# Nanobody variants against an ATP synthase delta/epsilon domain

A site built largely from β-strands poses a mixed chemical problem: a binder has to cover hydrophobic side chains without leaving the polar groups among them unpaired. Here isoleucine, leucine and valine lay alongside hydroxyl, amide and charged groups. The target was an ATP synthase F1 complex delta/epsilon subunit N-terminal domain-containing protein from Clostridium, and the binder was a 123-residue nanobody. All structures and binding effects came from prediction, not from laboratory measurement.

Target sequence: MENSIKLIVSTPFKEHYNIDIKKIITESITGRIEILPKHSPLIAILKPALTEFEDINGEKHSFRSSKGLMEVTNNEVTIVCNNIENSN

Starting nanobody: EVQLVESGGGLVQPGGSLRLSCAASGFTFRDYFMSWVRQAPGKGLEWIGVIGDGVPPLYNPSLKSLVTISRDNSKNTLYLQMNSLRAEDTATYYCARHGLYDDDSILGGLDIWGQGTTVTVSS

Predicted structure:
Amino acid sequence: MENSIKLIVSTPFKEHYNIDIKKIITESITGRIEILPKHSPLIAILKPALTEFEDINGEKHSFRSSKGLMEVTNNEVTIVCNNIENSN
Amino acid sequence: EVQLVESGGGLVQPGGSLRLSCAASGFTFRDYFMSWVRQAPGKGLEWIGVIGDGVPPLYNPSLKSLVTISRDNSKNTLYLQMNSLRAEDTATYYCARHGLYDDDSILGGLDIWGQGTTVTVSS
Repeated sequence: MENSIKLIVSTPFKEHYNIDIKKIITESITGRIEILPKHSPLIAILKPALTEFEDINGEKHSFRSSKGLMEVTNNEVTIVCNNIENSN
Repeated sequence: EVQLVESGGGLVQPGGSLRLSCAASGFTFRDYFMSWVRQAPGKGLEWIGVIGDGVPPLYNPSLKSLVTISRDNSKNTLYLQMNSLRAEDTATYYCARHGLYDDDSILGGLDIWGQGTTVTVSS
């Protein structure tokens, strides 16, 4: 296994991302969260915020999301929210 | 008083369908993520899925094809639709509210639970 973690991001309309990444940073109701590969299980309530992630090539990406939920398990980050707007 | 009250359980034949309801009171329902959890006789708790206001449901992958979670904020009610039921789906089904905090486990984030409603799938 490479040093990566799967990112899945979905809204009611479509799956916006389904890719391997090196890390993701977002904002939960309790503060800023960074998820790296092999992160322990977590469920977090996300604020409307800018989310940033680095793909396996080291390139940085971002999107703005509405309120959502993030689940981390089995080396996979799943984010569901109502709306997403890409910033880059 | 914060309360969650499940209903709709009962006896159903294999292959049947059932819709469970969870009536919520004592809090602003739309502000909270809500989950369904089940416990088969003699087994541990199994999380089914979670839904927020305006947020698509997130399901336990092993159950995703069998269930649909929805909510009606105007009625303060959470729903679980189950189809193609099997004997292994026999369990007590709980609705639960996710607290306004993060947790290291899905089940650990649930702060208020209903009393449960029992579904028995038997030929």

Numbering runs sequentially along each chain and follows no antibody scheme. Each design was compared with the template, the best design up to that point. The starting nanobody could not be placed reliably on the target.

## Design 1: D103S

D103S left the nanobody a stronger predicted binder. It now adopted a defined pose, with the backbone of Ser103 in CDR3 hydrogen-bonded to the backbone of target Ile43. A small, neutral side chain probably approached this strand more easily than a carboxylate, which is costly to strip of water. This design became the template.

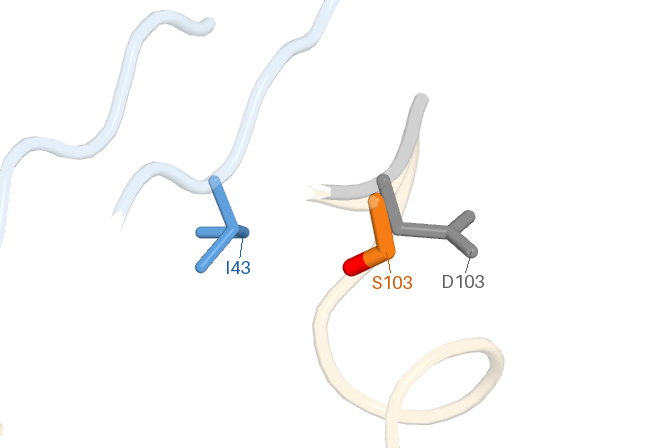
D103S beside target Ile43, with the old side chain in gray, the new one in orange and the target in blue. In every panel, a dashed line is a polar contact in that particular model; the text follows the consensus of the predictions, so the two can differ.

## Design 2: V55L and G99D

Bearing V55L and G99D, the nanobody was predicted to bind less strongly. In the template, Val55 in CDR2 rested against target Lys67, Gly68 and Val80, while Gly99 in CDR3 grazed target Ile45. The variant had no dependable pose. Either the longer leucine or a charge beside the isoleucine could have been responsible, and neither mutation was kept.

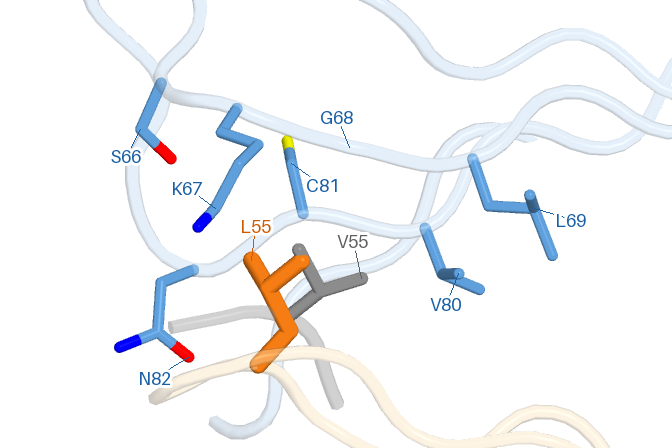
V55L, laid onto the template's pose, with target Lys67, Gly68, Val80 and their neighbours.

## Design 3: S103L

In this binder, S103L sharply reduced predicted binding. The defined pose, with its backbone bond to target Ile43, was lost. Since leucine is neutral, removing aspartate's charge was apparently not enough, and serine's small size or hydroxyl probably mattered. Ser103 stayed.

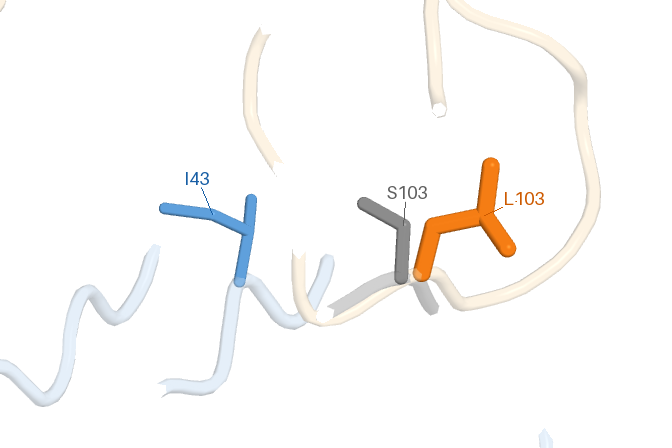
S103L, laid onto the template's pose, beside target Ile43.

## Design 4: D102N and D104N

The D102N and D104N variant and the template were predicted to bind about equally. Like the aspartate before it, Asn102 in CDR3 hydrogen-bonded to target Ser28, Thr30 and the Ile45 backbone and lay against Ala44, though it no longer packed against Thr30. Binder residue 104 only brushed target Pro41 and Leu42 in either form. Neither negative charge seemed essential, and the template was unchanged.

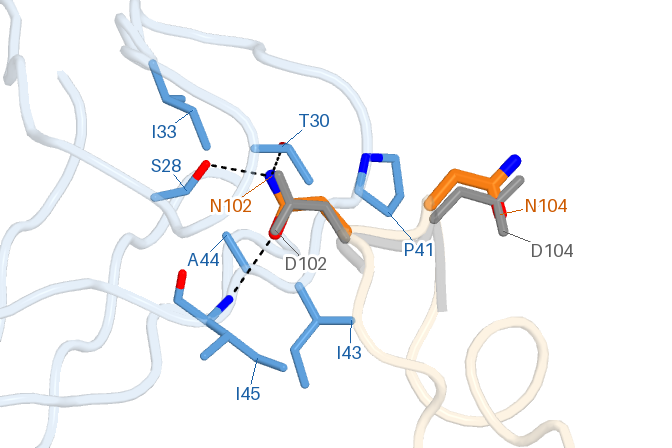
D102N and D104N with target Ser28, Thr30, Pro41, Ala44 and Ile45.

## Design 5: V55F

V55F made the nanobody a weaker binder in the prediction. Valine had fitted against target Lys67, Gly68 and Val80, whereas phenylalanine gave no convincing placement. A rigid ring may have been too bulky for that surface. The template kept Val55.

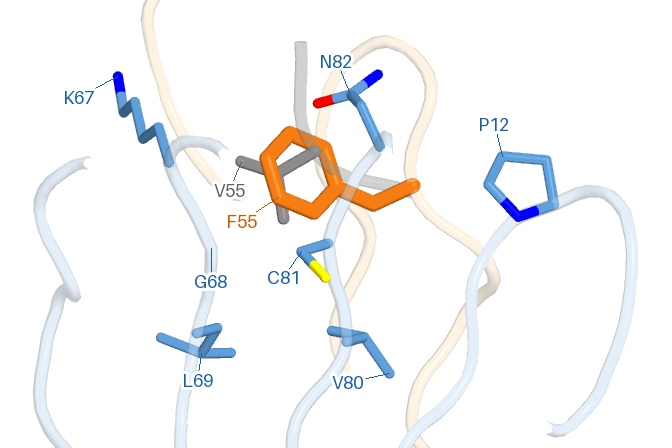
V55F among target Pro12, Lys67, Gly68, Val80 and Asn82.

## Design 6: Y101I and S103D

With Y101I and S103D, the nanobody was expected to bind far less strongly. Tyr101 in CDR3 had only skimmed target Ile29 and Ile45, while Ser103 bonded to the target's Ile43 backbone. The variant lacked a reliable pose, as the start had. That made the return of Asp103 the likelier cause, although Y101I was not tested alone. Both were dropped.

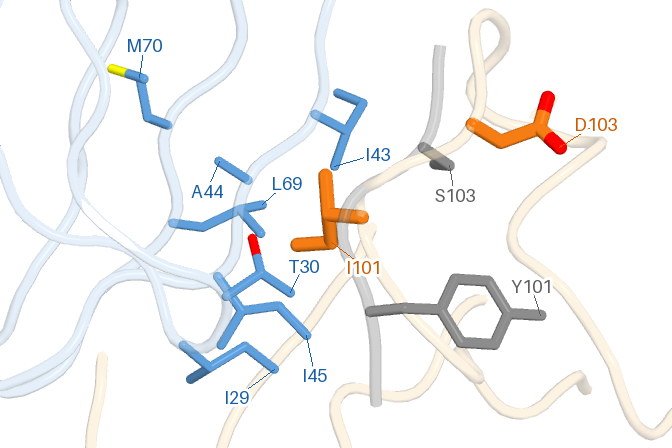
Y101I and S103D, laid onto the template's pose, with target Ile29, Ile43 and Ile45.

## Design 7: R30I and I106R

Together, R30I and I106R boosted predicted binding. Residue 30 in CDR1 made no lasting target contact before or after. In CDR3, Ile106 had leaned on target Ile43, whereas Arg106 lay against Leu42, and the pose shifted. Binder Val55 traded target Val80 for Leu69, and binder Leu58 and Tyr101 settled against target Ile43 and Ile29, respectively. Binder Asp102 lost its hydrogen bonds to target Ser28 and Thr30.

The new hydrophobic packing may have outweighed that loss, but neither mutation could be credited separately. Both entered the template.

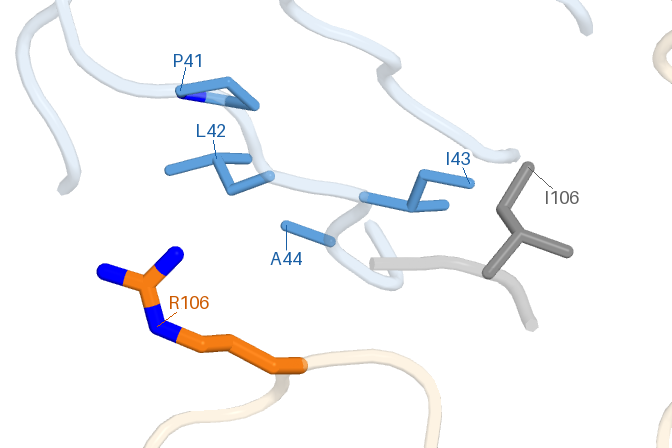
I106R with target Pro41, Leu42, Ile43 and Ala44, the earlier binder laid onto the new pose.

## Design 8: S105I and R106W

Against the new template, the S105I and R106W variant was computed to bind much more weakly. Binder Ser105 had packed against target Ile29 and Thr30 and hydrogen-bonded to Ser28, Thr30 and the Ile45 backbone. Ile105 merely grazed target Pro41. Trp106 left target Leu42 for Ile43 and Glu71, hydrogen-bonding to the latter.

As the pose moved, binder Asp102 regained its bonds to target Ser28 and Thr30, but binder Leu58 and Tyr101 lost packing. Removing the serine hydroxyl was a plausible cost, though the tryptophan could also have contributed. Neither was retained.

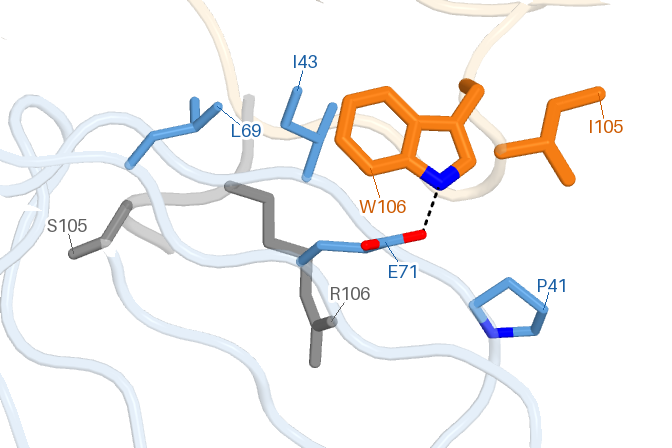
S105I and R106W with target Pro41, Ile43, Leu69 and Glu71, the earlier binder laid onto the new pose.

## Design 9: V55M and R106I

V55M and R106I yielded a stronger predicted binder. Met55 kept valine's contacts with target Lys67 and Gly68, gave up Leu69 and reached Cys81 and Asn82. Ile106 returned to target Ile43. In the shifted pose, CDR1 gained a backbone hydrogen bond from Asp31 to target Lys67, and its Phe33 met target Lys67 and Gly68. Binder Asp53 lost its bond to that lysine, and binder Pro56 left target Cys81 and Asn82.

Flexible, unbranched methionine may have followed this surface better than valine, although its effect was not isolated. Both mutations were carried forward.

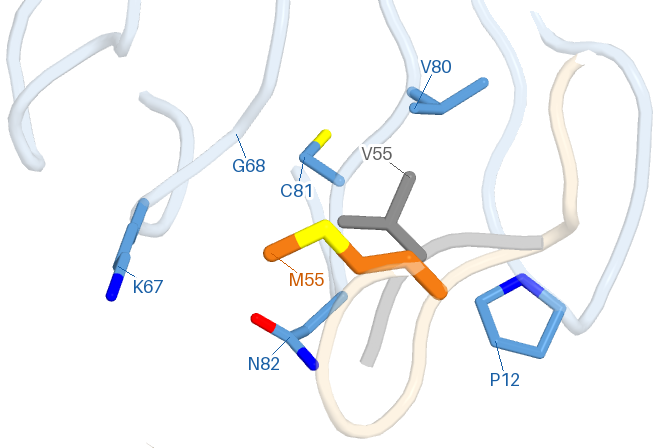
V55M with target Lys67, Gly68, Cys81 and Asn82, the earlier binder laid onto the new pose.

## Design 10: D104Y

Bearing D104Y, the nanobody bound with essentially unchanged predicted strength. Tyrosine, like aspartate, made only glancing contact with target Pro41 and Leu42, so the ring apparently found little to cover. The template kept Asp104.

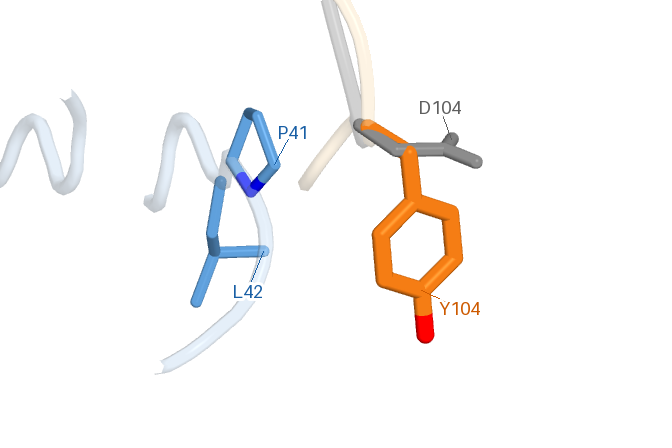
D104Y beside target Pro41 and Leu42.

## Design 11: G54Y and M55Y

In CDR2, G54Y and M55Y greatly reduced modelled binding. The backbone hydrogen bond from Gly54 to target Asn82 gave way to packing by Tyr54. Tyr55 lay on target Pro12 and abandoned methionine's contacts. Binder Asp53 exchanged its backbone bond to Asn82 for a different hydrogen bond, and binder Phe33 lost target Lys67. The adjacent rings probably kept the loop from seating closely, and neither was adopted.

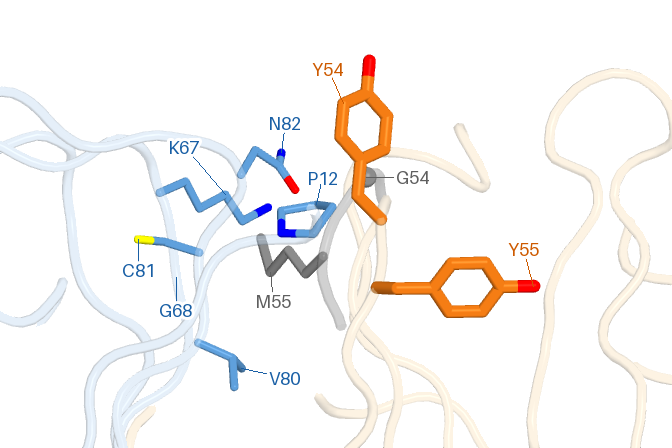
G54Y and M55Y with target Pro12, Lys67, Gly68, Cys81 and Asn82.

## Design 12: D102L and S105E

Compared with the template, the D102L and S105E variant was predicted to bind far more weakly. Asp102 had hydrogen-bonded to target Ser28, Thr30 and the Ile45 backbone, but leucine, whose side chain cannot form such bonds, only skimmed that region. Ser105 had lightly touched target Ile43, and Glu105 found no stable partner. Binder Ser103 also lost its backbone bond. New packing elsewhere apparently could not replace these polar contacts, and both mutations were discarded.

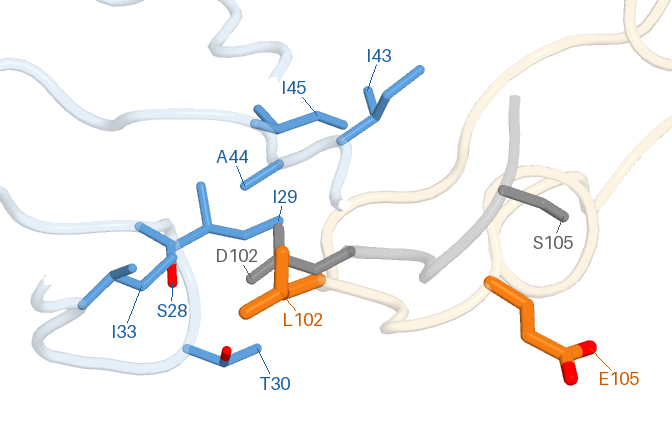
D102L and S105E with target Ser28, Thr30, Ile43 and Ile45.

## Design 13: G54Y and Y101M

G54Y and Y101M left the nanobody a much weaker predicted binder. Met101 brushed target Ile29 and Ile45 just as tyrosine had. Tyr54 scarcely met target Pro12 and Asn82, and the backbone bonds from binder residues 53 and 54 to Asn82 disappeared. This pointed to the loss of glycine without proving it responsible. The template stood.

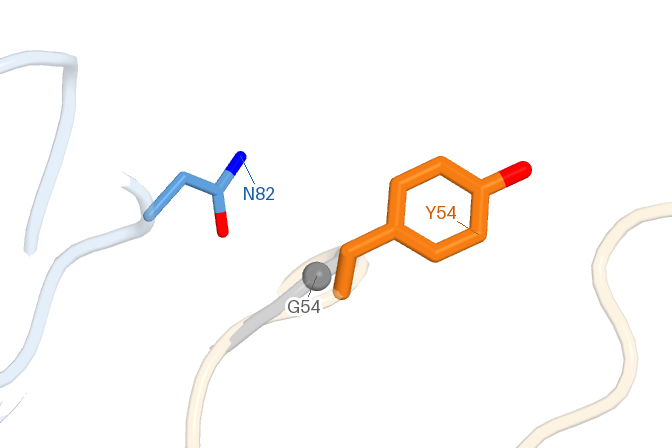
G54Y beside target Asn82.

## Design 14: G54M and I106L

Carrying G54M and I106L, the nanobody was expected to bind less strongly. Leu106 preserved the packing against target Ile43, and Met54 kept the backbone bond to target Asn82. However, binder Asp53 and Met55 both lost their contacts with that asparagine, suggesting that even a flexible side chain at position 54 disturbed its neighbours. Neither mutation was kept.

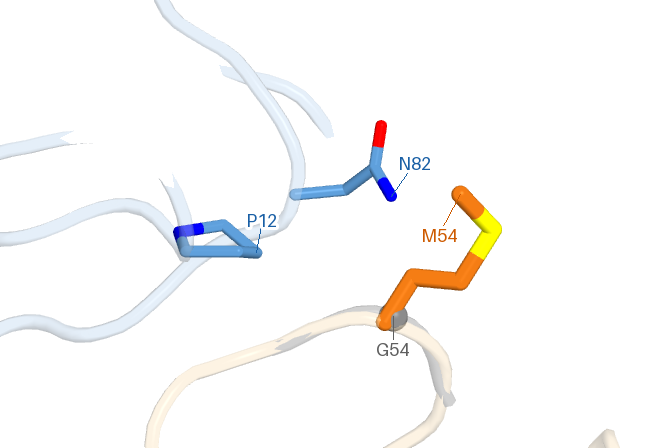
G54M with target Pro12 and Asn82.

## Design 15: M55T and S103D

In this binder, M55T and S103D cut predicted binding steeply. Of methionine's target partners, the shorter Thr55 retained only Cys81. Binder Phe33 lost target Lys67, and binder Asp53 lost its backbone bond to target Asn82. Asp103 still bonded to the target's Ile43 backbone, so its contacts did not explain any penalty it carried. Either mutation could have contributed, and both were dropped.

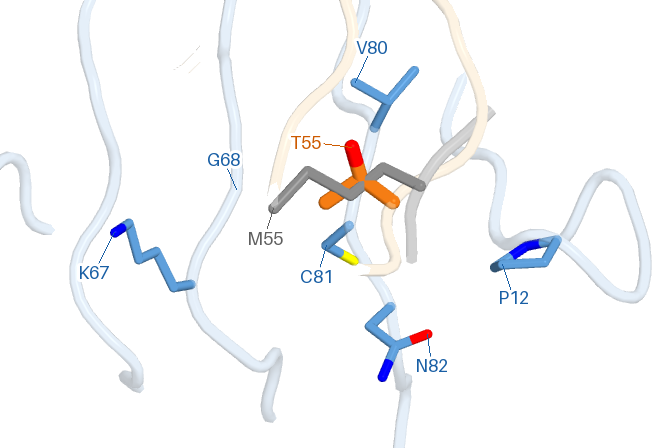
M55T with target Lys67, Gly68, Cys81 and Asn82.

## Design 16: H98M

Set against the template, the H98M variant was predicted to bind more tightly. His98 in CDR3 had no consistent target contact, whereas Met98 packed against target Ile43. A flexible, nonpolar side chain probably helped binder Ile106 shield that isoleucine from water. H98M joined the template.

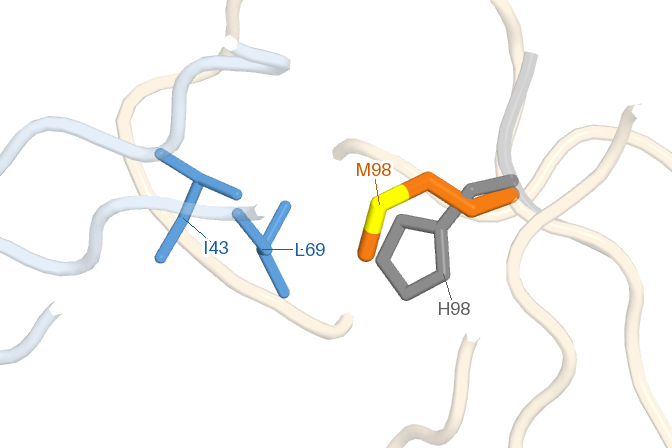
H98M with target Ile43 and Leu69.

## Design 17: D104F

D104F left the nanobody about as good a binder in the prediction. Phenylalanine added a faint contact with target Ile43 to aspartate's marginal ones with Pro41 and Leu42, again suggesting a peripheral position. Asp104 remained.

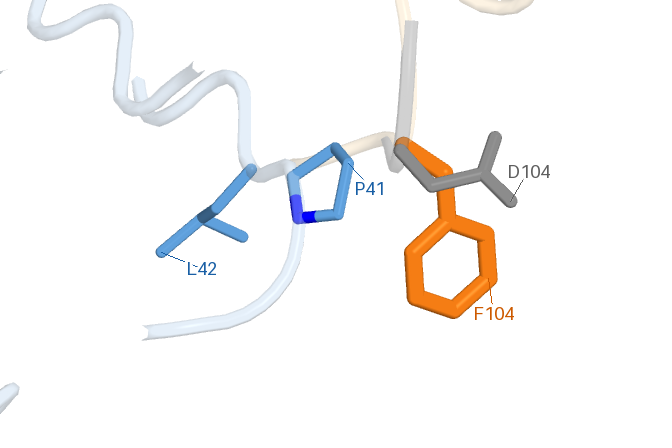
D104F beside target Pro41 and Leu42.

## The design carrying R30I, V55M, H98M and D103S

Design 16 ranked best overall, with a confidently modelled interface and far better predicted binding than the start.

Its sequence: EVQLVESGGGLVQPGGSLRLSCAASGFTFIDYFMSWVRQAPGKGLEWIGVIGDGMPPLYNPSLKSLVTISRDNSKNTLYLQMNSLRAEDTATYYCARMGLYDSDSILGGLDIWGQGTTVTVSS

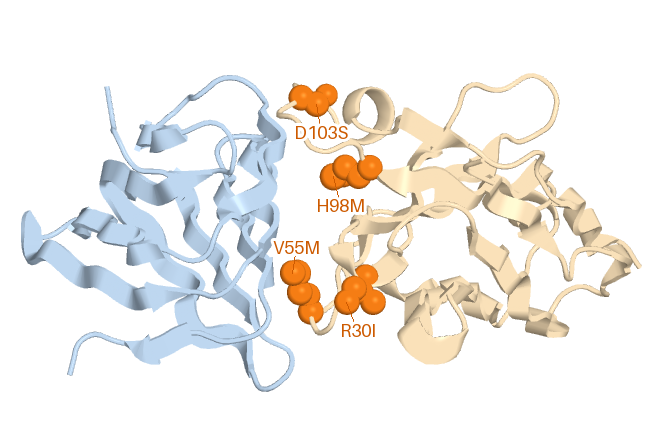
The whole complex, with the target in pale blue, the binder in pale orange and side chains that differ from the start as orange spheres.

## What this target wanted from a binder

In CDR3, the predictions favored hydrogen bonding beside hydrophobic cover. Small, polar Ser103 paired with the backbone of target Ile43, while nonpolar Met98 and Ile106 packed against that residue. Binder position 102 suited a hydrogen-bonding side chain, aspartate or asparagine, facing target Thr30.

In CDR2, they favored glycine at 54, with the binder's backbone at 53 and 54 bonded to target Asn82, and flexible methionine at 55 across target Lys67, Gly68, Cys81 and Asn82. Binder Asp31, Phe33, Val50, Pro56 and Leu58 completed the interface but were never varied. Ile30 lay outside it and had no separately established benefit.

The predictions disfavored aspartate or leucine at binder position 103 and aromatic rings at 55. On the evidence of paired mutations only, they also argued against bulk at 54 and leucine at 102. Position 104 tolerated acidic, amide and aromatic side chains, with no predicted gain from changing it.